# A nanobody against the acidic helix of a HicB-like antitoxin

A leucine ringed by acidic side chains marks this site on a HicB-like antitoxin domain protein from the Parcubacteria group. The binder is a nanobody (VHH), numbered sequentially along its chain. All structures and outcomes here come from calculation, and none has been measured.

Target: MKKNLTKVYEFPVVIEQDEAGYYVAYAPSLQGCYTQGKSLDEALRNIHEVIELHIEDRRAIRETIPQHKTISFSSVRVAA

Starting nanobody: EVQLVESGGGLVQPGGSLRLSCAASGGTISTGVMGWFRQAPGKEREFVAAIISDNGATAYADSVKGRFTISADNSKNTAYLQMNSLKPEDTAVYYCAKLYPDGSSDWGQGTLVTVSS

Predicted structure:
């Protein structure tokens, strides 16, 4: 299905760098939305492509694309 | 716009393997993203796998990771989904998709995979 209108969607993405220097990006709100890249820019571009594919699937079956009201990130330190 | 034709579906026993093909005509698969989605009776359509053409990066649904492999052969203008260790819950119609660099998409009509004794 062709893209008819440009809308802006926002999804949380977590990016981690492994010991080998690869960047792993994933979108926890979308099933199976994980990619890797040799650089941060490549990982971001790759996850953007997979997210867009998920959006196009929802459009192809004429379902709405849910959006979060707020996206926040935190880390928690625990002594154990 | 390309035409996408899925093939390779059929009946298979649990634990078996199938290889799905998605042949493209009227355009190339060497750009953009090729992907697979599936829909079982009475269930929501779900993502299965994707491959990004320019660097070969892949993504997989958690339920198929380690069992399914997506690949592409640009010389045959065809994407593949190798499905191993099949389970009854893999029963679905499988749809191939192409996402173009401009964000538009084309979809195949689907091929049925049935996993049953």
């Amino acid at each position: 299905m062709k893209k008819n209108l440009t809308k802006v969607y926002e999804f949380p993405v977590v990016i981690e760098q492994d010991e080998a220097g690869y960047y792993v990006a994933y979108a926890p709100s979308l099933q199976g939305c994980y990619t890797q890249g040799k650089s941060l820019d490549e990982a971001l571009r790759n996850i953007h492509e997979v997210i867009e594919l998920h959006i196009e699937d929802r459009r192809a079956i004429r379902e709405t694309i849910p959006q979060h009201k707020t996206i926040s990130f935190s880390s928690v330190r625990v002594a154990a | 716009e390309v035409q996408l034709v899925e093939s390779g579906g059929g009946l298979v026993q649990p634990g078996g393997s199938l290889r799905l093909s998605c042949a493209a005509s009227g355009g190339t698969i060497s750009t953009g993203v090729m992907g697979w989605f599936r829909q079982a009776p009475g269930k929501e359509r779900e993502f299965v796998a994707a491959i990004i053409s320019d660097n070969g990066a892949t993504a997989y649904a958690d339920s198929v990771k380690g069992r399914f492999t997506i690949s592409a052969d640009n010389s045959k203008n065809t994407a593949y989904l190798q499905m191993n260790s099949l389970k009854p819950e893999d029963t679905a119609v499988y749809y191939c998709a192409k996402l173009y660099p401009d964000g538009s998409s084309d979809w195949g009509q689907g091929t049925l995979v049935t996993v049953s004794s």

That leucine, target L53, shares a helix with E49, E52, E56 and D57. The nanobody's framework lays F37 on L53 and D57, W107 on D57 and A60, and F47 on G32 and H54, while its R45 forms a salt bridge with D57. CDR2 covers N46 and V50, beside the target strand carrying Y34 and T35, and CDR3 faces E52 and E56. Each mutant is compared with the template, the best design so far.

## A59R

Binder A59, in CDR2, packs against target V50. With arginine here, predicted affinity is much lower, and the model cannot place the nanobody reliably. The space beside V50 is probably too tight for a long, charged side chain.

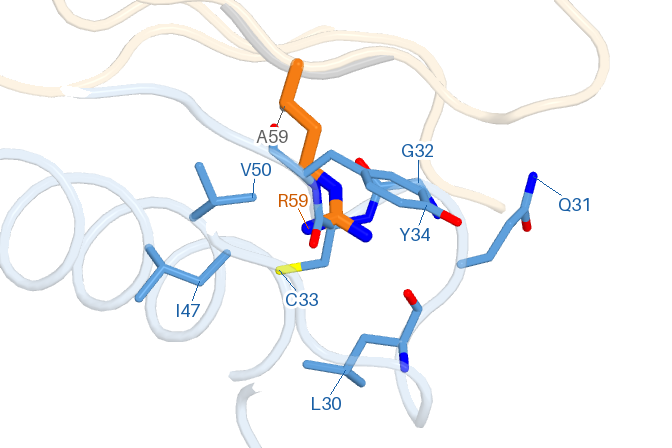
A59R laid onto the template's pose near target Y34 and V50, with the old side chain gray, the new one orange and target residues blue. Only one of the repeated predictions is pictured each time, with dashes for its possible hydrogen bonds; some don't hold up in repeat predictions, and the text doesn't count them.

## G103N

G103, in CDR3, only grazes target E52 and E56. The calculation strongly disfavors asparagine and yields no dependable complex. In this version of the loop, glycine may allow a backbone shape that asparagine disturbs.

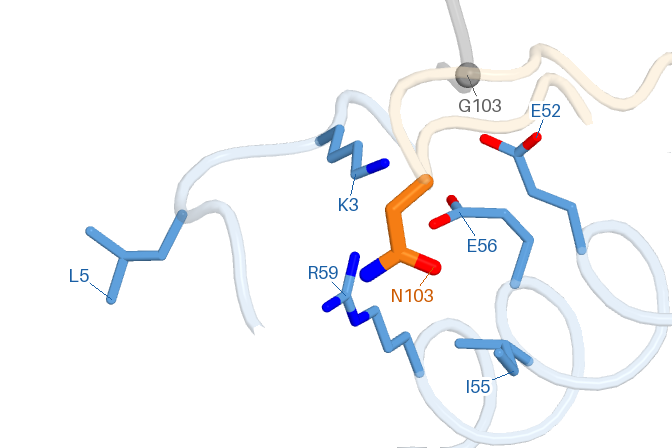
G103N superimposed on the template's pose, near target E52 and E56.

## N55D + T58P + S105K

In CDR2, N55 hydrogen-bonds to target E42 and N46, and T58 brushes Y34 and T35. In CDR3, S105 hydrogen-bonds to E56 and packs against it. This mutant is a far poorer predicted binder, with no settled pose. Aspartate could repel E42 and proline could distort CDR2, but the effects cannot be separated.

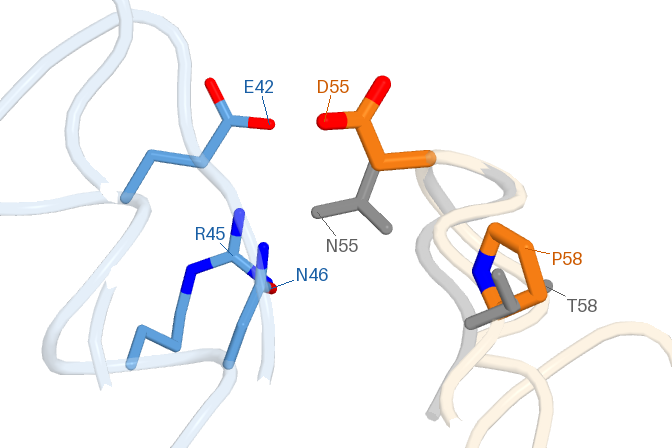
N55D and T58P overlaid on the template's pose, with target E42, R45 and N46.

## A59S

Serine adds just a hydroxyl to the alanine resting on target V50. Predicted affinity is higher, and this mutant becomes the template. S59 keeps the V50 contact and hydrogen-bonds to the backbone of target Y34. It seems small enough to fit where arginine does not, and its hydroxyl suits the exposed polar edge of a strand.

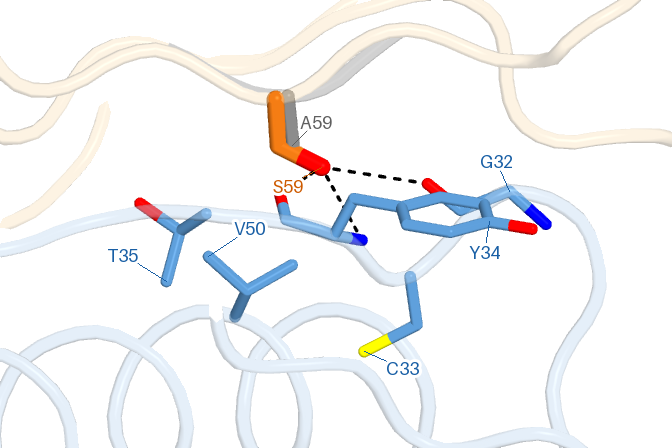
A59S beside target Y34, T35 and V50.

## G103D

In the new template, G103 lies at the fringe of target K3, E52 and E56. The predicted effect of aspartate is strongly negative. D103 sits close to the like-charged E52, the pose shifts, and binder F47 loses a backbone hydrogen bond to target Q31. Repulsion probably contributes, though the result with neutral asparagine suggests that losing glycine also matters.

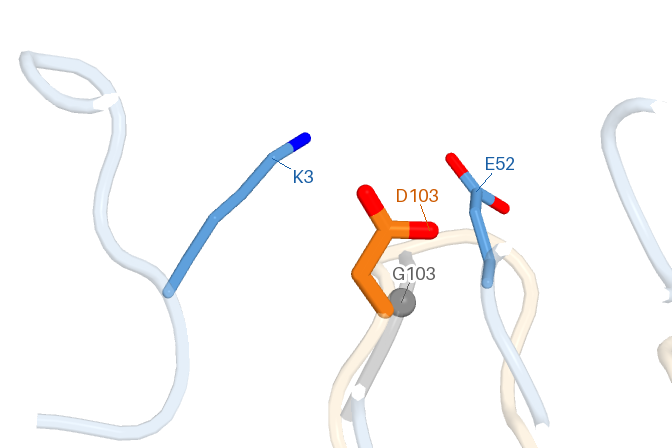
G103D with target K3 and E52.

## G103N on the S59 template

Asparagine again replaces the glycine skimming target K3, E52 and E56. By the model, the mutant is much less likely to bind, and its position on the target is uncertain. S59 evidently does not make this mutation tolerable.

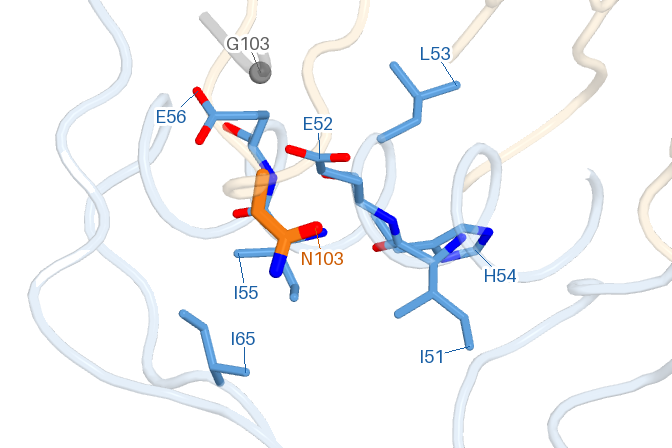
G103N laid onto the template's pose, near target E52, L53 and E56.

## N55L + S59A + S104R

N55 hydrogen-bonds to target N46, S59 bonds to the Y34 backbone and touches V50, and S104, in CDR3, packs against K2. The combination is heavily disfavored by the calculation, which finds no convincing arrangement. Leucine and alanine cannot make the side-chain hydrogen bonds they replace, a plausible cost, while the share of R104 is unknown.

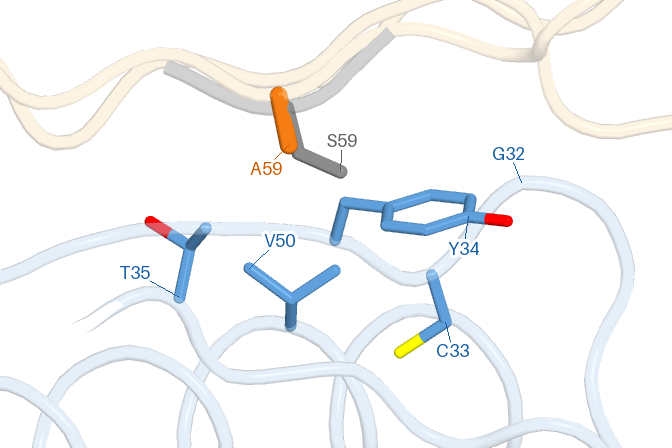
S59A superimposed on the template's pose, with target Y34, T35 and V50.

## S105K

S105 packs on target E56 and hydrogen-bonds to it, and its backbone pairs with that of M1. Predicted affinity falls sharply with lysine, leaving no trustworthy pose. A positive charge might seem suited to E56, but the short serine probably fits a geometry that lysine overshoots.

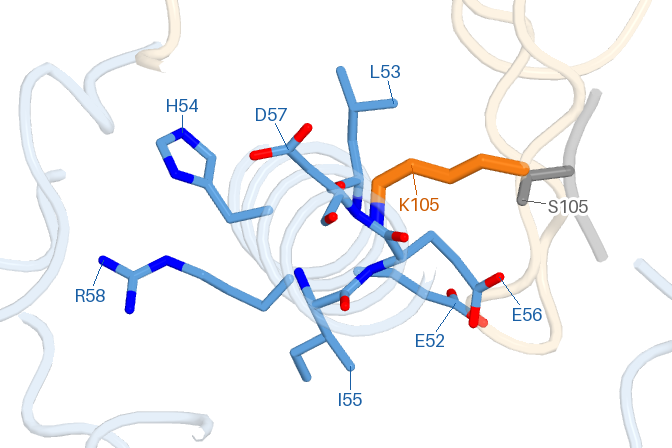
S105K overlaid on the template's pose, near target L53, E56 and D57.

## T58L

T58 now holds target T35 through a backbone hydrogen bond. The leucine mutant is a better predicted binder and takes over as the template. The bond to T35 remains, and binder R45 gains packing against target D57. Leucine makes no new contact itself, so the contacts offer little explanation, and the effect may be indirect.

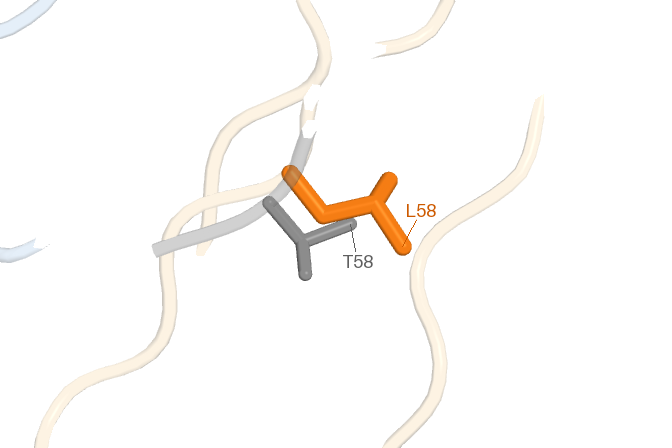
T58L, with no target residue close enough to be drawn.

## S59R + S104T + S105D

S59 engages target Y34 and V50, S104 lightly touches K3 and E56, and S105 bonds to E56. The predicted effect is large and negative, and no reliable complex emerges. Arginine at 59 was already disfavored alone, and D105 would face an acid, so either could be responsible.

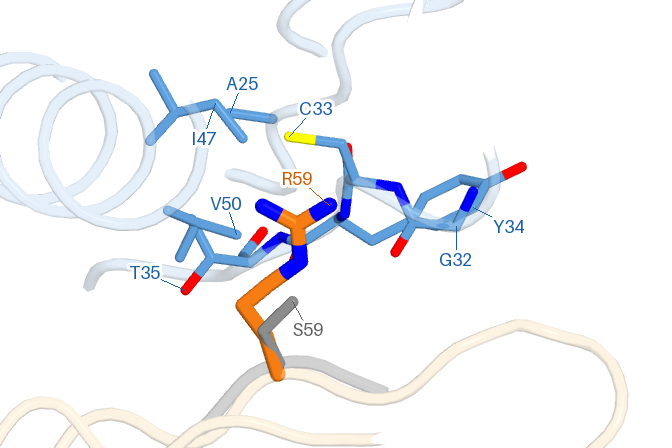
S59R laid onto the template's pose, among target C33, Y34 and V50.

## D54T + L58V + S104H

D54, in CDR2, has no lasting target contact, L58 makes the backbone bond to T35, and S104 grazes K3 and E56. Predicted affinity is far lower. V58 keeps its bond, and neither T54 nor H104 engages the target steadily. The losses lie in the framework: R45 packing on target D57, the F47 bond to Q31, and a hydrogen bond from binder D62 to Y34. The nanobody may sit slightly differently, for reasons these contacts do not reveal.

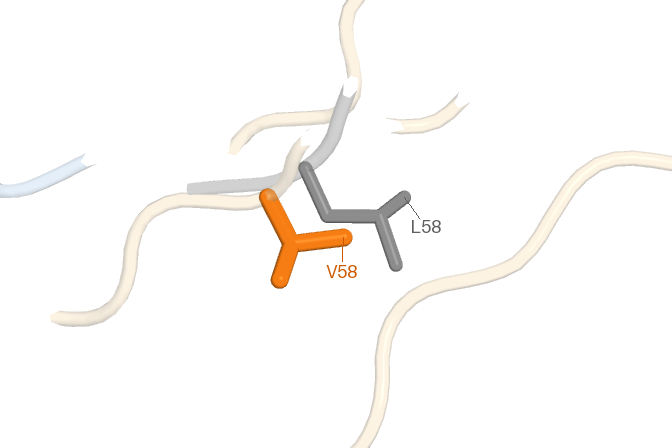
L58V, with no target residue near enough to show.

## L58Y + G103E + S104E

L58 is bonded through its backbone to target T35, while G103 skims E52 and E56, and S104 skims K3 and E56. The calculation strongly disfavors this mutant and cannot dock it with confidence. Adding glutamates opposite an acidic helix is the likeliest cause, although the tyrosine is not tested separately.

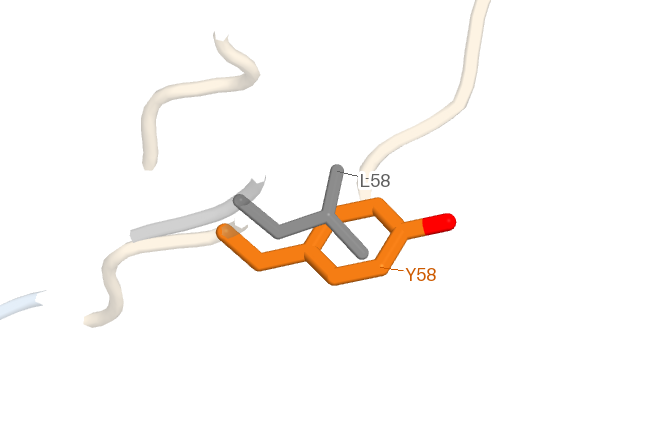
L58Y, shown without target residues because none is close enough.

## L58K + A97Q + G103T

Along with L58 at target T35, this mutant changes two CDR3 residues with only marginal contacts: A97 at L53, and G103 at E52 and E56. It is a much poorer predicted binder. K58 keeps the T35 bond, T103 packs on E52, and Q97, V33 and F47 all pack on L53. However, R45 loses its packing on D57, the F47 and D62 hydrogen bonds disappear, and binder E44 approaches the like-charged target E63. Extra packing around L53 apparently cannot make up for the disturbed framework.

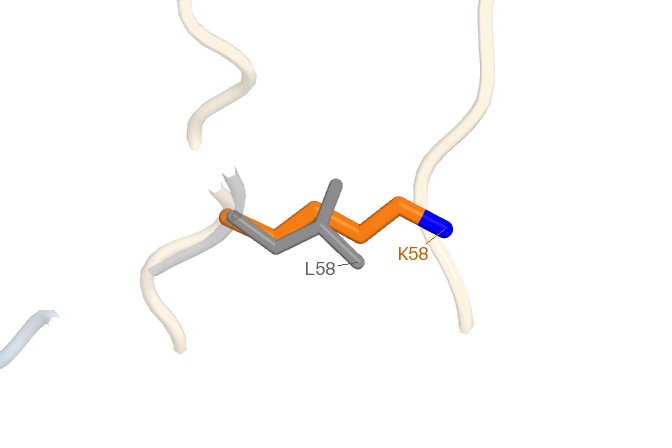
L58K, with no target residue within drawing range.

## L99K + G103N + S104R

L99, in CDR3, packs across target E52, L53 and E56, while G103 and S104 make only glancing contacts nearby. The calculation favors this mutant, and it becomes the template.

K99 preserves leucine's packing and adds salt bridges to E49 and E52. Lysine suits this spot because its hydrocarbon stem can cover L53 while its charged tip reaches the acids. N103 hydrogen-bonds to E52 and packs against it, R104 only brushes E56, and binder A57 gains contact with target N46. Asparagine at 103 was disfavored alone on earlier templates, so its acceptance seems to depend on context, perhaps on K99. No mutant isolates the source of the gain.

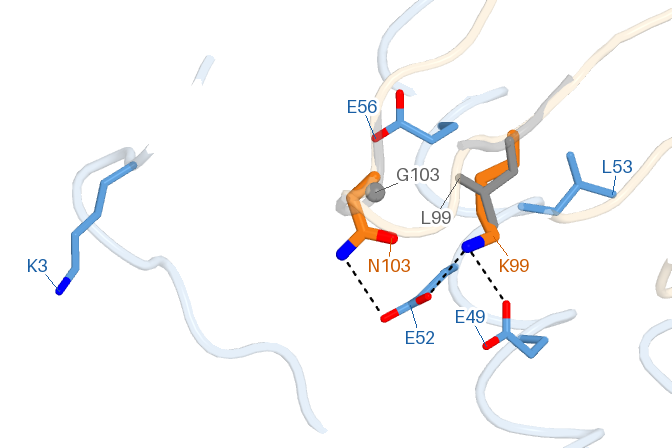
L99K and G103N facing target E49, E52, L53 and E56.

## A57P + K99Y + N103H

A57, in CDR2, rests on target N46, K99 bridges E49 and E52, and N103 bonds to E52. The model rates this mutant far less likely to bind and gives it no clear pose. Tyrosine cannot form lysine's salt bridges, though the proline or histidine may also do harm.

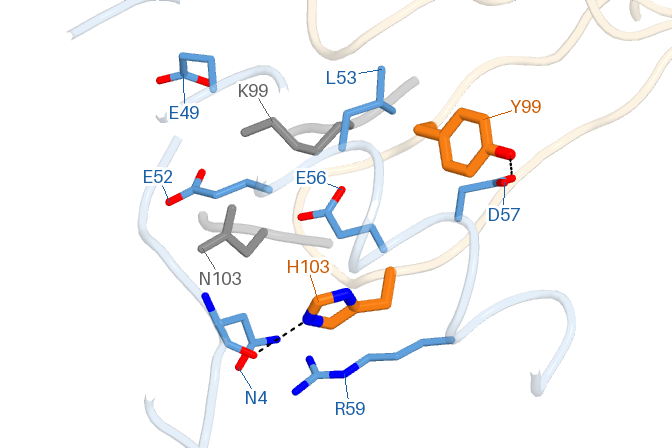
K99Y and N103H near target E49, E52 and E56.

## I52L

I52, in CDR2, packs against target N46 and E49. With leucine, predicted affinity is essentially unchanged, and the template keeps isoleucine. L52 makes the same contacts, suggesting that this surface accepts either branching pattern.

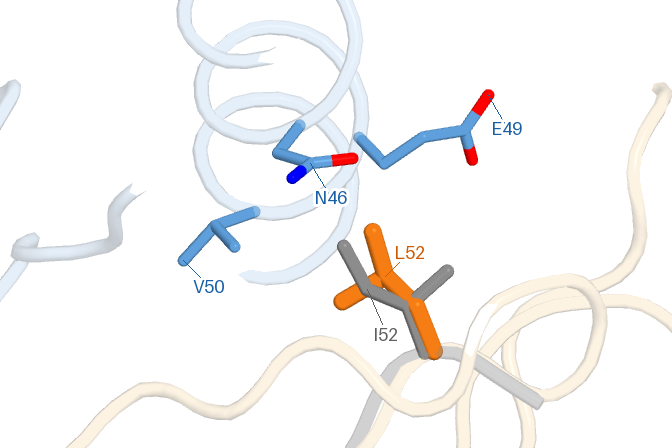
I52L against target N46, E49 and V50.

## V33I + G35L + L58V

In CDR1, V33 just reaches target E49 and L53, and G35 lies near L53, while L58 in CDR2 bonds to T35. The predicted effect is severely negative, with no credible placement. Leucine in place of glycine may crowd L53, but the other mutations could contribute.

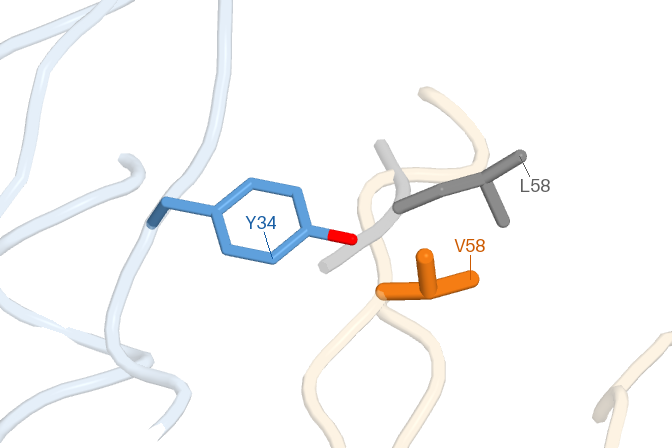
L58V near target Y34.

## R104W

R104 has only a glancing contact with target E56. Tryptophan makes a far poorer predicted binder, whose pose is unresolved. The old contact hardly explains so large an effect. The bulky ring may disturb CDR3, or the positive charge may help near the acidic helix.

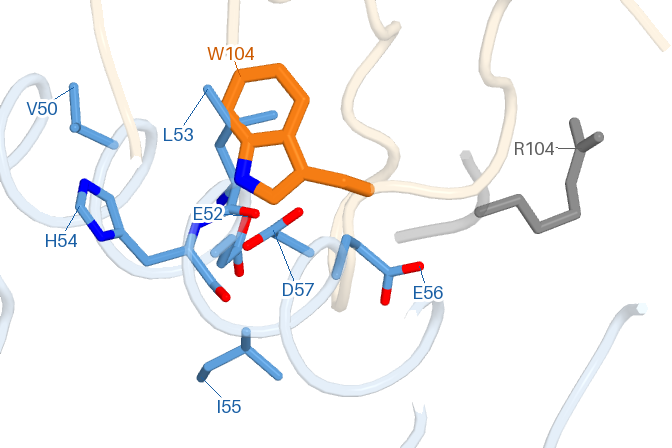
R104W superimposed on the template's pose, near target L53, E56 and D57.

## What the target wants from a binder

The best design carries T58L + A59S + L99K + G103N + S104R. Its predicted affinity is much higher than that of the starting nanobody, and its interface is modelled with confidence.

Final nanobody: EVQLVESGGGLVQPGGSLRLSCAASGGTISTGVMGWFRQAPGKEREFVAAIISDNGALSYADSVKGRFTISADNSKNTAYLQMNSLKPEDTAVYYCAKKYPDNRSDWGQGTLVTVSS

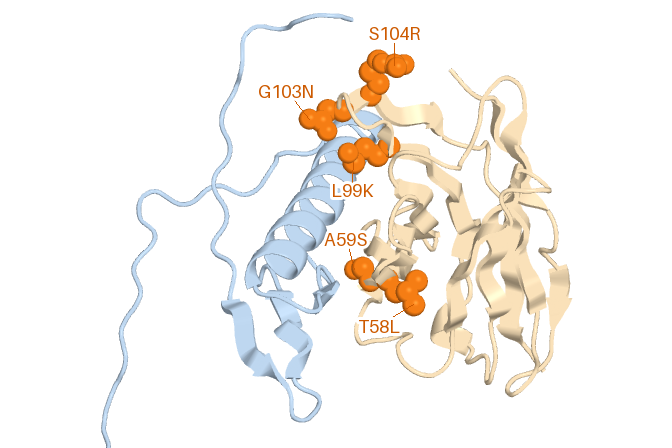
The whole final complex, with the target pale blue, the binder pale orange and side chains that differ from the start as orange spheres.

The predictions favor covering target L53 while pairing with the acids around it. The framework supplies aromatic packing through F37, F47 and W107, the salt bridge from R45 to target D57, and hydrogen bonds from F47 to Q31 and from D62 to Y34. These residues are never mutated here, but lost framework contacts repeatedly accompany lower predicted affinity.

In CDR3, the favored set is K99 reaching target E49 and E52, N103 bonding to E52, and R104, best carried over together, with the short, polar S105 kept at E56. In CDR2, the predictions favor a small hydroxyl at 59 for the Y34 backbone, leucine at 58, and isoleucine or leucine at 52, with N55 retained at target N46.

The calculations argue against acidic residues in CDR3 facing the helix, tryptophan at 104, and long basic side chains at 59 or 105. Even on this acidic surface, a positive charge appears to help only where there is room for it.